# Mutating a minibinder against a PqqD family protein

The starting design is an 89-residue minibinder that lays a short strand alongside a strand of its target, a PqqD family protein from a Verrucomicrobiota bacterium. Its N-terminal loop rests against the target's helices, and two of its own helices cover the target's sheet. Every structure and binding call here is predicted, not measured.

Target sequence: MTMDSIVVAGNDQVTTDLDGETIGLQMANGIYFNLNPVGTSVWKLIQEPRKVRRIYEELINEYTVQPEVCERDLLALLQQLAEAQLVIVES

Starting binder sequence: SNIREVIIYPGDSAENRRLFVKAVLESLRRRYEEAVERGEGVTEEMYQRKLRRVIGALKALGVLRFVKMGLSLEEAKRVAEEEVEEVLQ

Modelled complex:
Amino acid sequence: MTMDSIVVAGNDQVTTDLDGETIGLQMANGIYFNLNPVGTSVWKLIQEPRKVRRIYEELINEYTVQPEVCERDLLALLQQLAEAQLVIVES
Amino acid sequence: SNIREVIIYPGDSAENRRLFVKAVLESLRRRYEEAVERGEGVTEEMYQRKLRRVIGALKALGVLRFVKMGLSLEEAKRVAEEEVEEVLQ
């Protein structure tokens, strides 16, 4: 997973948006997940294929966060979601 | 920062499903307490309203899970209700 990776949310998930937070279930593998407000913003952006760098740019523009922290934590979030098969990395 | 905070659990056992419910509810309470400390104007009533909606969402997802596992709708509703309510006690 790098800043030049293209990511998209997997299919077959049921989600509910609760005041900018997400609770969801991946129906195929039975994995439950919950995203806080920032993670929900990322989730919404990846409902279509999106380059990680573009997601980073949106987050830096919307939130007060150090660039190096944002990059590190965004990559970690997407890696966790990919490992749970909630996100597909397109190479 | 909280950018990478995410809760993920497999729903393959009653224990894992309860751990997910517990983690979600604990995260909600923690974020409420932090918002109060920061003086963000959140009230107990706002927290309780969101909590009820979160509980409802957890139960609804549980019903979908159990129906997919082969339970009748009535049984799925009962089990989903029980799993969330056990954590609330």

The binder's I7, Y9 and G11 form backbone hydrogen bonds with target N34, Y32 and G30. Binder F20, L58 and L61 gather around target I23, while R31, K50 and R53 reach the target's acidic D19 and E21. Each trial mutates the parent, meaning the best binder so far, and is judged against it.

## Trial 1: F20M and R65Y

Here F20M and R65Y are examined. In the first helix, F20 lies against target I23, Y32, F33 and N34; in the second, R65 meets target G30 and Y32.

Predicted binding is greatly diminished. The variant cannot be placed reliably on the target, so contacts cannot explain the loss or assign it to either mutation.

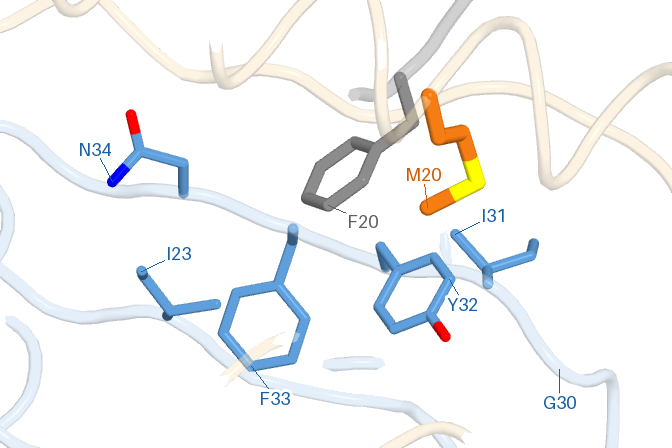
F20M near target I23 and G30 through N34, with the old side chain gray, the new one orange and target residues blue. Dashes in these pictures mark polar contacts in a single prediction; some don't hold up in repeat predictions, and the text doesn't count them.

## Trial 2: N2F and R53N

Loop residue N2 makes a backbone hydrogen bond to target N36. R53, in the second helix, contacts target L18 and forms a salt bridge with D19. For N2F with R53N, the predicted call is worse.

F2 finds target V38, Y63, V65 and C70, and its backbone bond moves to D73. N53 loses the bridge and only grazes target L18. The added nonpolar contact apparently fails to repay what is lost.

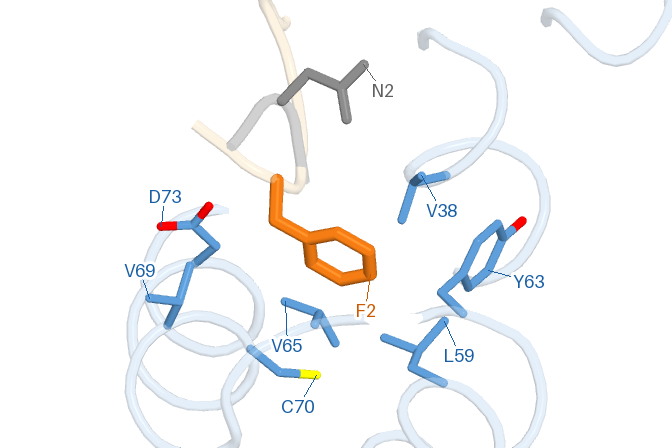
N2F near target V38, Y63, V65, C70 and D73.

## Trial 3: I3P and I8L

Next we look at I3P and I8L. Loop residue I3 nestles against target V38, C70 and D73, and strand residue I8 against target Q80 and A84.

The prediction is reduced binding. P3 touches target D73 and L77, and L8 touches F33 and A84. Proline's shorter reach or leucine's different branching could each spoil the fit.

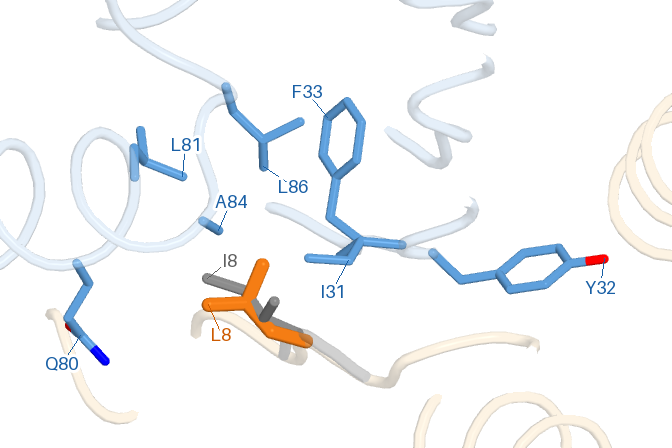
I8L near target F33, Q80 and A84.

## Trial 4: N2T and R53I

N2T and R53I revisit the residues that bond to target N36 and pair with target D19. The variant's predicted affinity decreases sharply.

T2 keeps the backbone bond, whereas I53 has no charge to offer target D19 and only skims L18. Both replacements of R53 have now accompanied a loss, suggesting that its length and charge matter, though neither is tested alone.

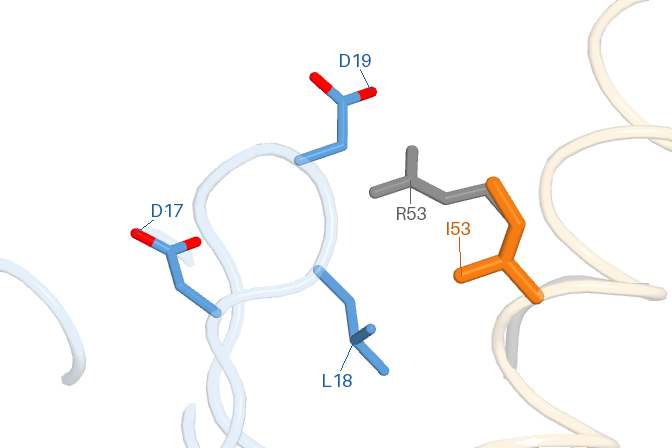
R53I near target D17, L18 and D19.

## Trial 5: G11P and L64F

G11, in the loop after the strand, bonds to the backbone of target G30. L64, in the second helix, touches target V14 and M27. Applied to the parent, G11P with L64F strongly disfavors predicted binding.

No dependable bound arrangement emerges. Proline restricts the backbone and lacks an amide hydrogen, so it might disrupt the pairing, but crowding by phenylalanine is also possible.

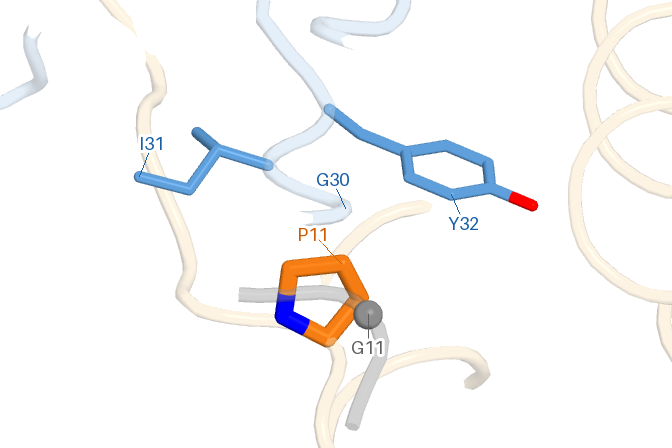
G11P near target G30, I31 and Y32.

## Trial 6: V54I and R65Y

Here V54I and R65Y, both in the second helix, are examined. V54 only brushes target L18 and I23, while R65 rests on target G30 and Y32.

Predicted binding is enhanced, and this variant becomes the parent. I54 now sits against target L18 and I23, plausibly filling a gap with its extra carbon. Y65 keeps arginine's partners, and binder S1 gains a hydrogen bond to target D73. Credit cannot be divided, but R65Y's presence here makes F20M the likelier culprit in trial 1.

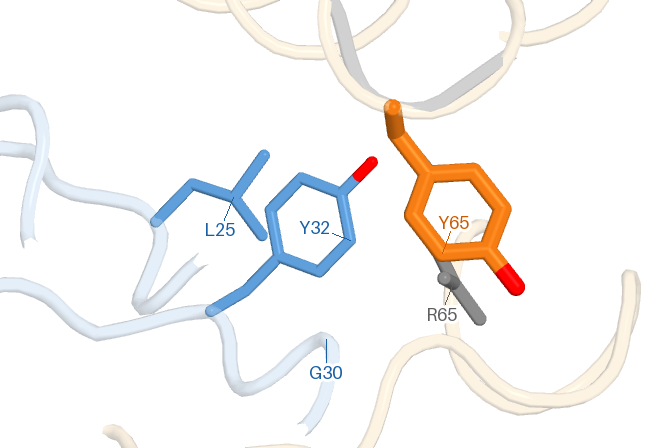
R65Y near target L25, G30 and Y32.

## Trial 7: I7L

Strand residue I7 meets target N34 through both backbone bonding and packing. For I7L, the predicted call is no real difference, and the parent stays.

L7 preserves both interactions, probably because backbone pairing accommodates either isomer. Elsewhere, binder I8 gains contact with target Q80 and binder L64 loses target M27.

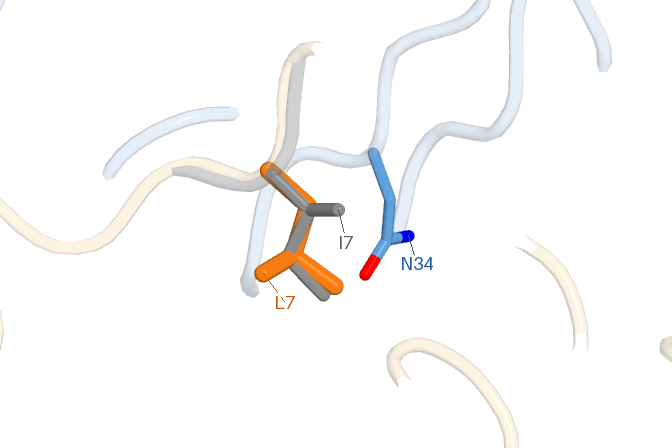
I7L beside target N34.

## Trial 8: F20H

Now we look at F20H, which changes the ring spanning target I23, Y32, F33 and N34. The prediction is greatly reduced binding.

H20 retains only target Y32, and binder I7 loses its packing against target N34. This lone mutation isolates position 20: the patch seems to need a broad, nonpolar ring, which neither histidine nor the earlier methionine supplies.

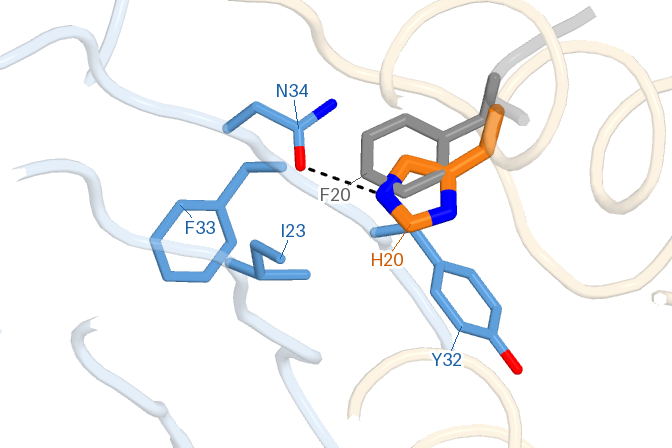
F20H near target I23, Y32, F33 and N34.

## Trial 9: I3F and E5L

I3F and E5L alter the N-terminal loop, where I3 contacts target V38, C70 and D73, and E5 hardly reaches target N36. The variant's modelled affinity decreases steeply.

L5 takes up a place against target V38, D73 and L77 and pairs with the N36 backbone, leaving F3 almost without contact. Binder S1 and N2 lose their hydrogen bonds. The loop appears to have slipped into a less favorable register.

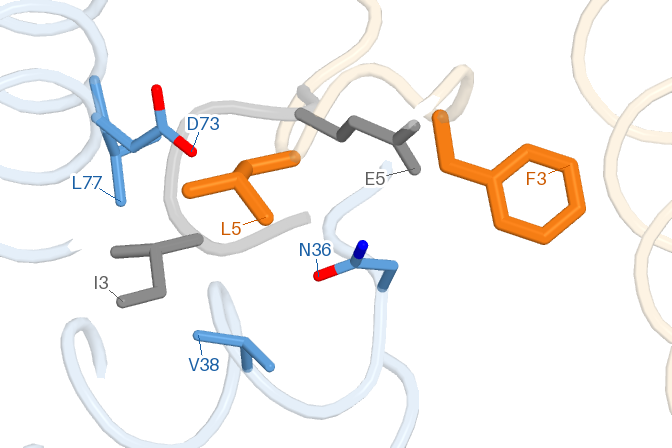
I3F and E5L near target N36, V38, D73 and L77, with the old binder laid onto the new pose.

## Trial 10: F20K and K50Y

F20 covers the patch around target I23 and Y32, while K50, in the second helix, forms a salt bridge with target E21. Applied to the parent, F20K with K50Y heavily disfavors predicted binding.

The complex is too uncertain for its contacts to be read. Burying a charge at position 20 would probably be costly, and removing one at position 50 may add to that cost.

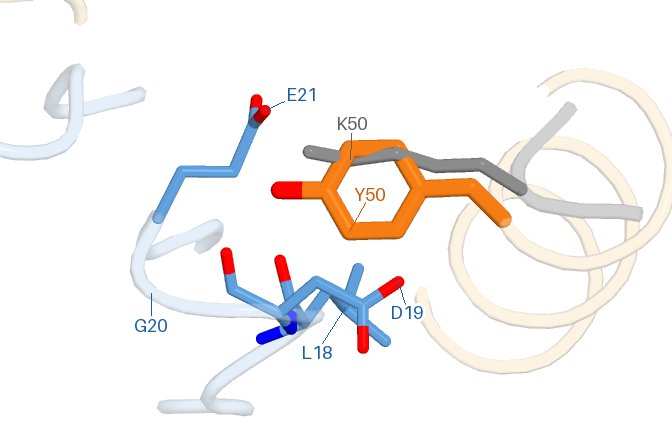
K50Y near target L18, D19, G20 and E21, with the variant laid onto the parent's pose.

## Trial 11: G11A

Here G11A is examined, adding a methyl group to the residue that bonds to target G30. Predicted binding is enhanced, and G11A joins V54I and R65Y in the parent.

A11 keeps the backbone bond and settles against target G30 and Y32, which binder Y65 no longer contacts. Alanine probably helps by adding close packing while retaining the amide hydrogen that proline lacks.

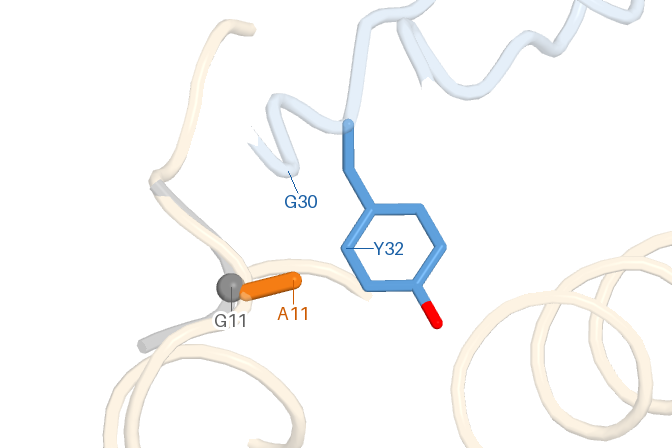
G11A beside target G30 and Y32.

## Trial 12: V6M and R31K

Strand residue V6 sits among target L35, L77 and Q80, and R31, in the first helix, pairs with target E21. For V6M with R31K, the predicted call is much worse.

M6 keeps valine's partners and adds target L81. K31 keeps its salt bridge, but binder K50 loses its own to target E21, and binder R4 loses a backbone bond to target Q80. These indirect losses may matter, though their source is unclear.

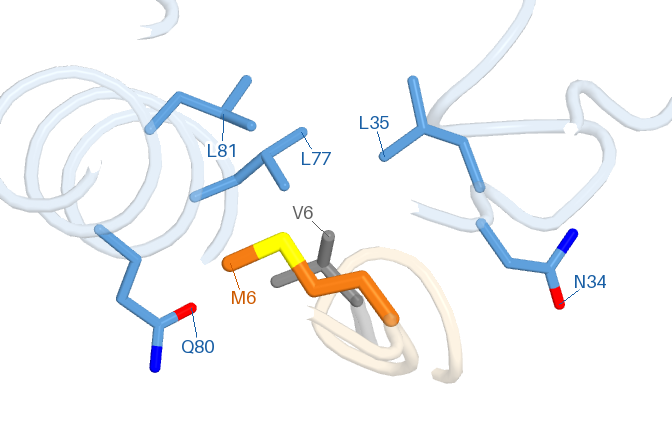
V6M near target L35, L77, Q80 and L81.

## Trial 13: L28I

We turn to L28I, in the first helix, where leucine makes only glancing contact with target E21. The prediction is essentially unchanged binding, so the parent stays.

I28 is just as peripheral, which probably explains why its branching matters little.

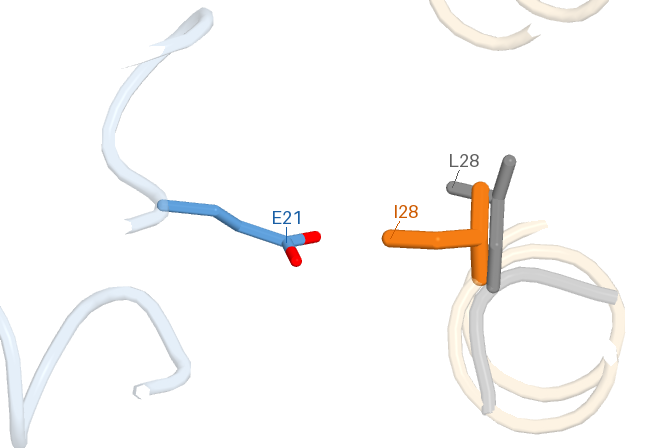
L28I near target E21.

## Trial 14: L28K

L28K puts a positive charge where leucine skims target E21. The variant's predicted affinity is roughly maintained, and the mutation is not kept.

K28 forms a salt bridge with target E21 and a hydrogen bond to N34. Meanwhile, binder K50 and L58 lose packing against target E21 and I23, respectively. The changes may cancel, and target E21 already has positive partners.

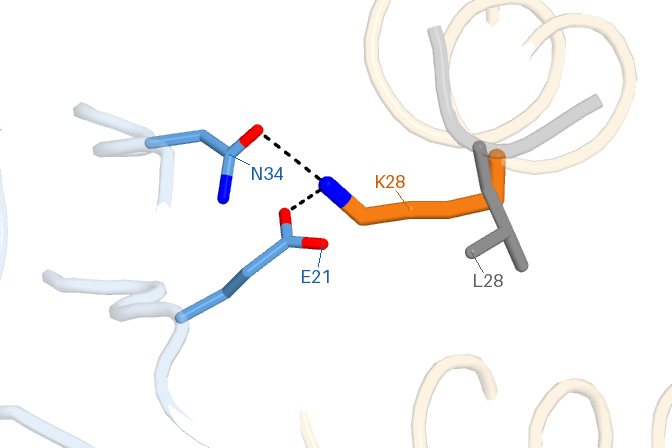
L28K near target E21 and N34.

## Trial 15: I7L

I7L returns, now with A11 present, at the residue paired with target N34. Applied to this parent, it is predicted to be binding-neutral and is not carried forward.

L7 again keeps the backbone bond and packing, and binder I8 again picks up target Q80. Either isomer seems adequate.

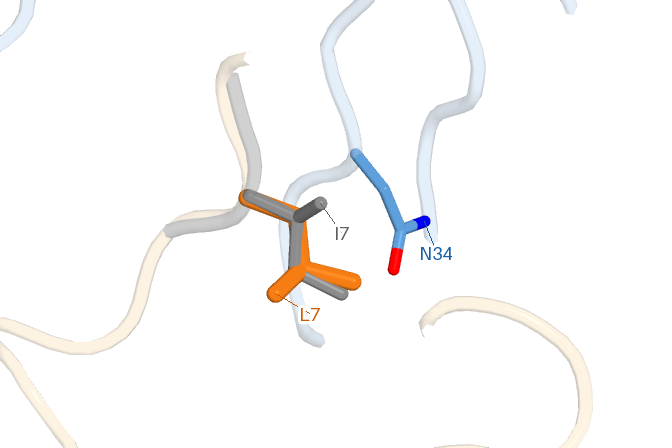
I7L next to target N34.

## Trial 16: R4H and L61N

Here R4H and L61N are examined. Loop residue R4 forms a salt bridge with target D73, touches A76 and makes a backbone bond to Q80. L61, in the second helix, covers target V14, I23 and G24.

Predicted binding is severely diminished. H4 touches target D73, A76 and L77 but loses both bridge and bond. N61 leaves target V14, contacts I23 and Y32, and bonds to the G24 backbone, while binder F20 loses target I23. Lost charge pairing and a polar group in a nonpolar patch are both plausible causes.

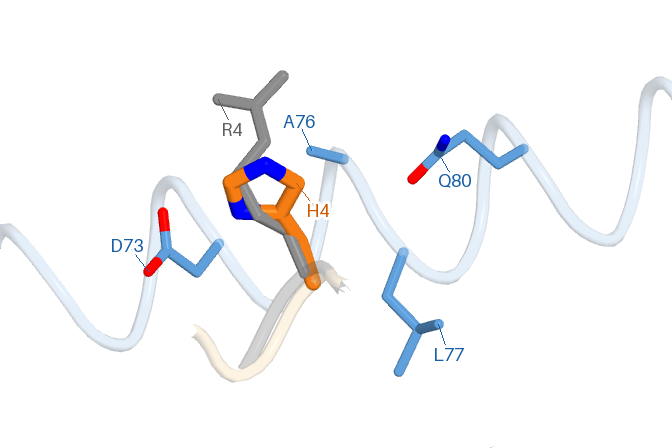
R4H near target D73, A76, L77 and Q80.

## Trial 17: L28M

L28M replaces the leucine at the fringe of target E21. The predicted call is no appreciable difference, and the parent stays.

M28 makes no consistent target contact. Together with isoleucine and lysine, it suggests that position 28 contributes little.

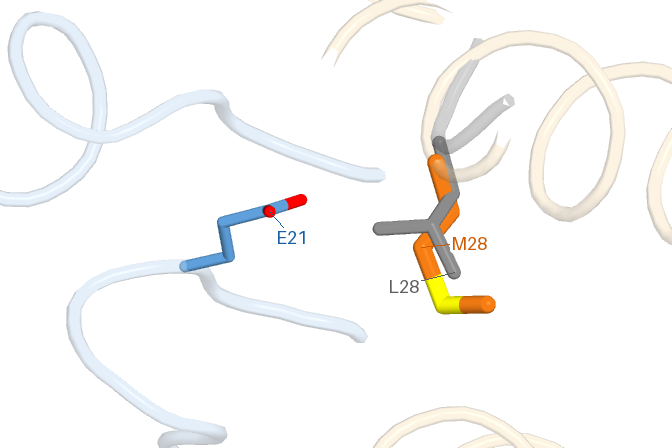
L28M near target E21.

## Trial 18: I7L and I8A

Next we look at I7L with I8A, on strand residues that contact target N34 and A84, respectively. The prediction is greatly reduced binding.

L7 keeps its interactions, but A8 only grazes target I31, Y32, F33 and A84. Since I7L alone is neutral, I8A is the likely cause, presumably because alanine leaves nonpolar space unfilled.

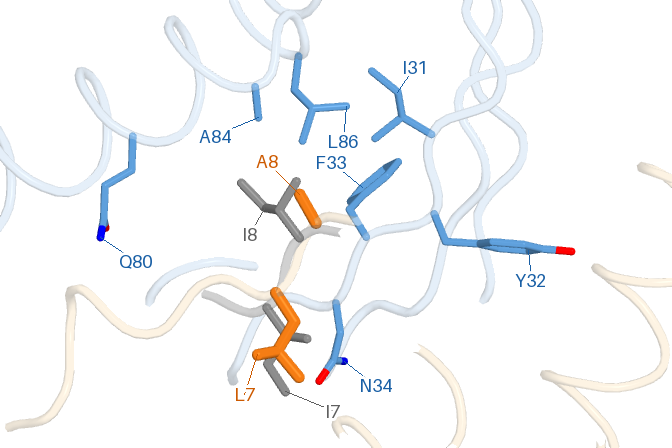
I8A and I7L near target I31, Y32, F33, N34 and A84.

## Trial 19: I8Q and L28I

I8Q changes the residue lying against target A84, and L28I the one brushing target E21. The variant's predicted affinity decreases greatly.

Q8 makes only faint contacts, and binder V6 loses target L77, although I28 now meets target E21 more fully. L28I alone is neutral, which points to I8Q. With the alanine result, this suggests that position 8 needs both bulk and nonpolar character.

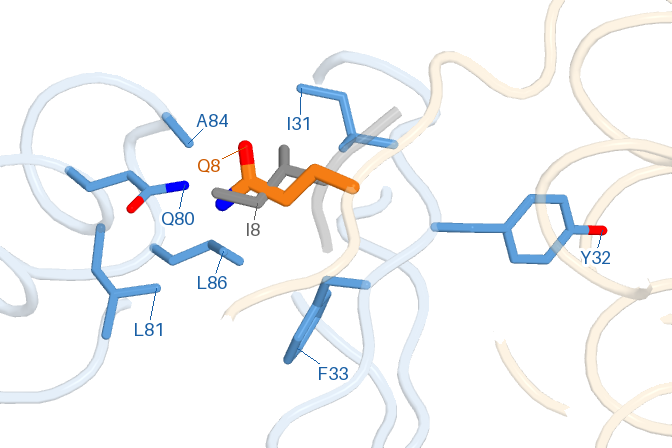
I8Q near target I31, F33, Q80, A84 and L86.

## The final design

The best design comes from trial 11 and carries G11A, V54I and R65Y. It is predicted to bind better than the starting design, with a confidently modelled interface.

Final binder sequence: SNIREVIIYPADSAENRRLFVKAVLESLRRRYEEAVERGEGVTEEMYQRKLRRIIGALKALGVLYFVKMGLSLEEAKRVAEEEVEEVLQ

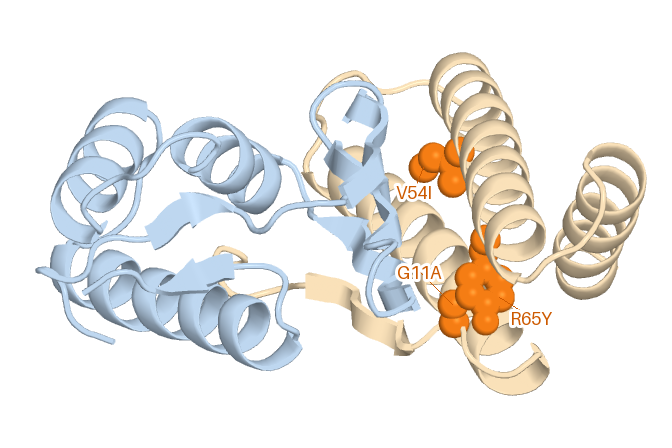
The whole final complex, with the target pale blue, the binder pale orange and the side chains changed by G11A, V54I and R65Y as orange spheres.

## What this target wants from a binder

The predictions favor backbone pairing with target G30, Y32 and N34, flanked by well-fitted nonpolar side chains. On the binder, the clearest preferences are phenylalanine at 20, isoleucine at 8 and alanine at 11. I54 and Y65 are favored as a pair, though only I54 contacts the target in the final model. Position 7 accepts isoleucine or leucine, and position 28 tolerates every replacement tried.

Less directly, paired mutations support keeping binder I3 and V6 against the target's helices, L61 over its sheet, and positive residues at 4, 50 and 53 facing target D73, E21 and D19.

The predictions disfavor small or polar side chains at 8 and 20, and they give reason for caution with proline at 3 or 11 and aromatic residues in the N-terminal loop. A new contact alone is no assurance of better predicted binding, so check what the rest of the interface gives up.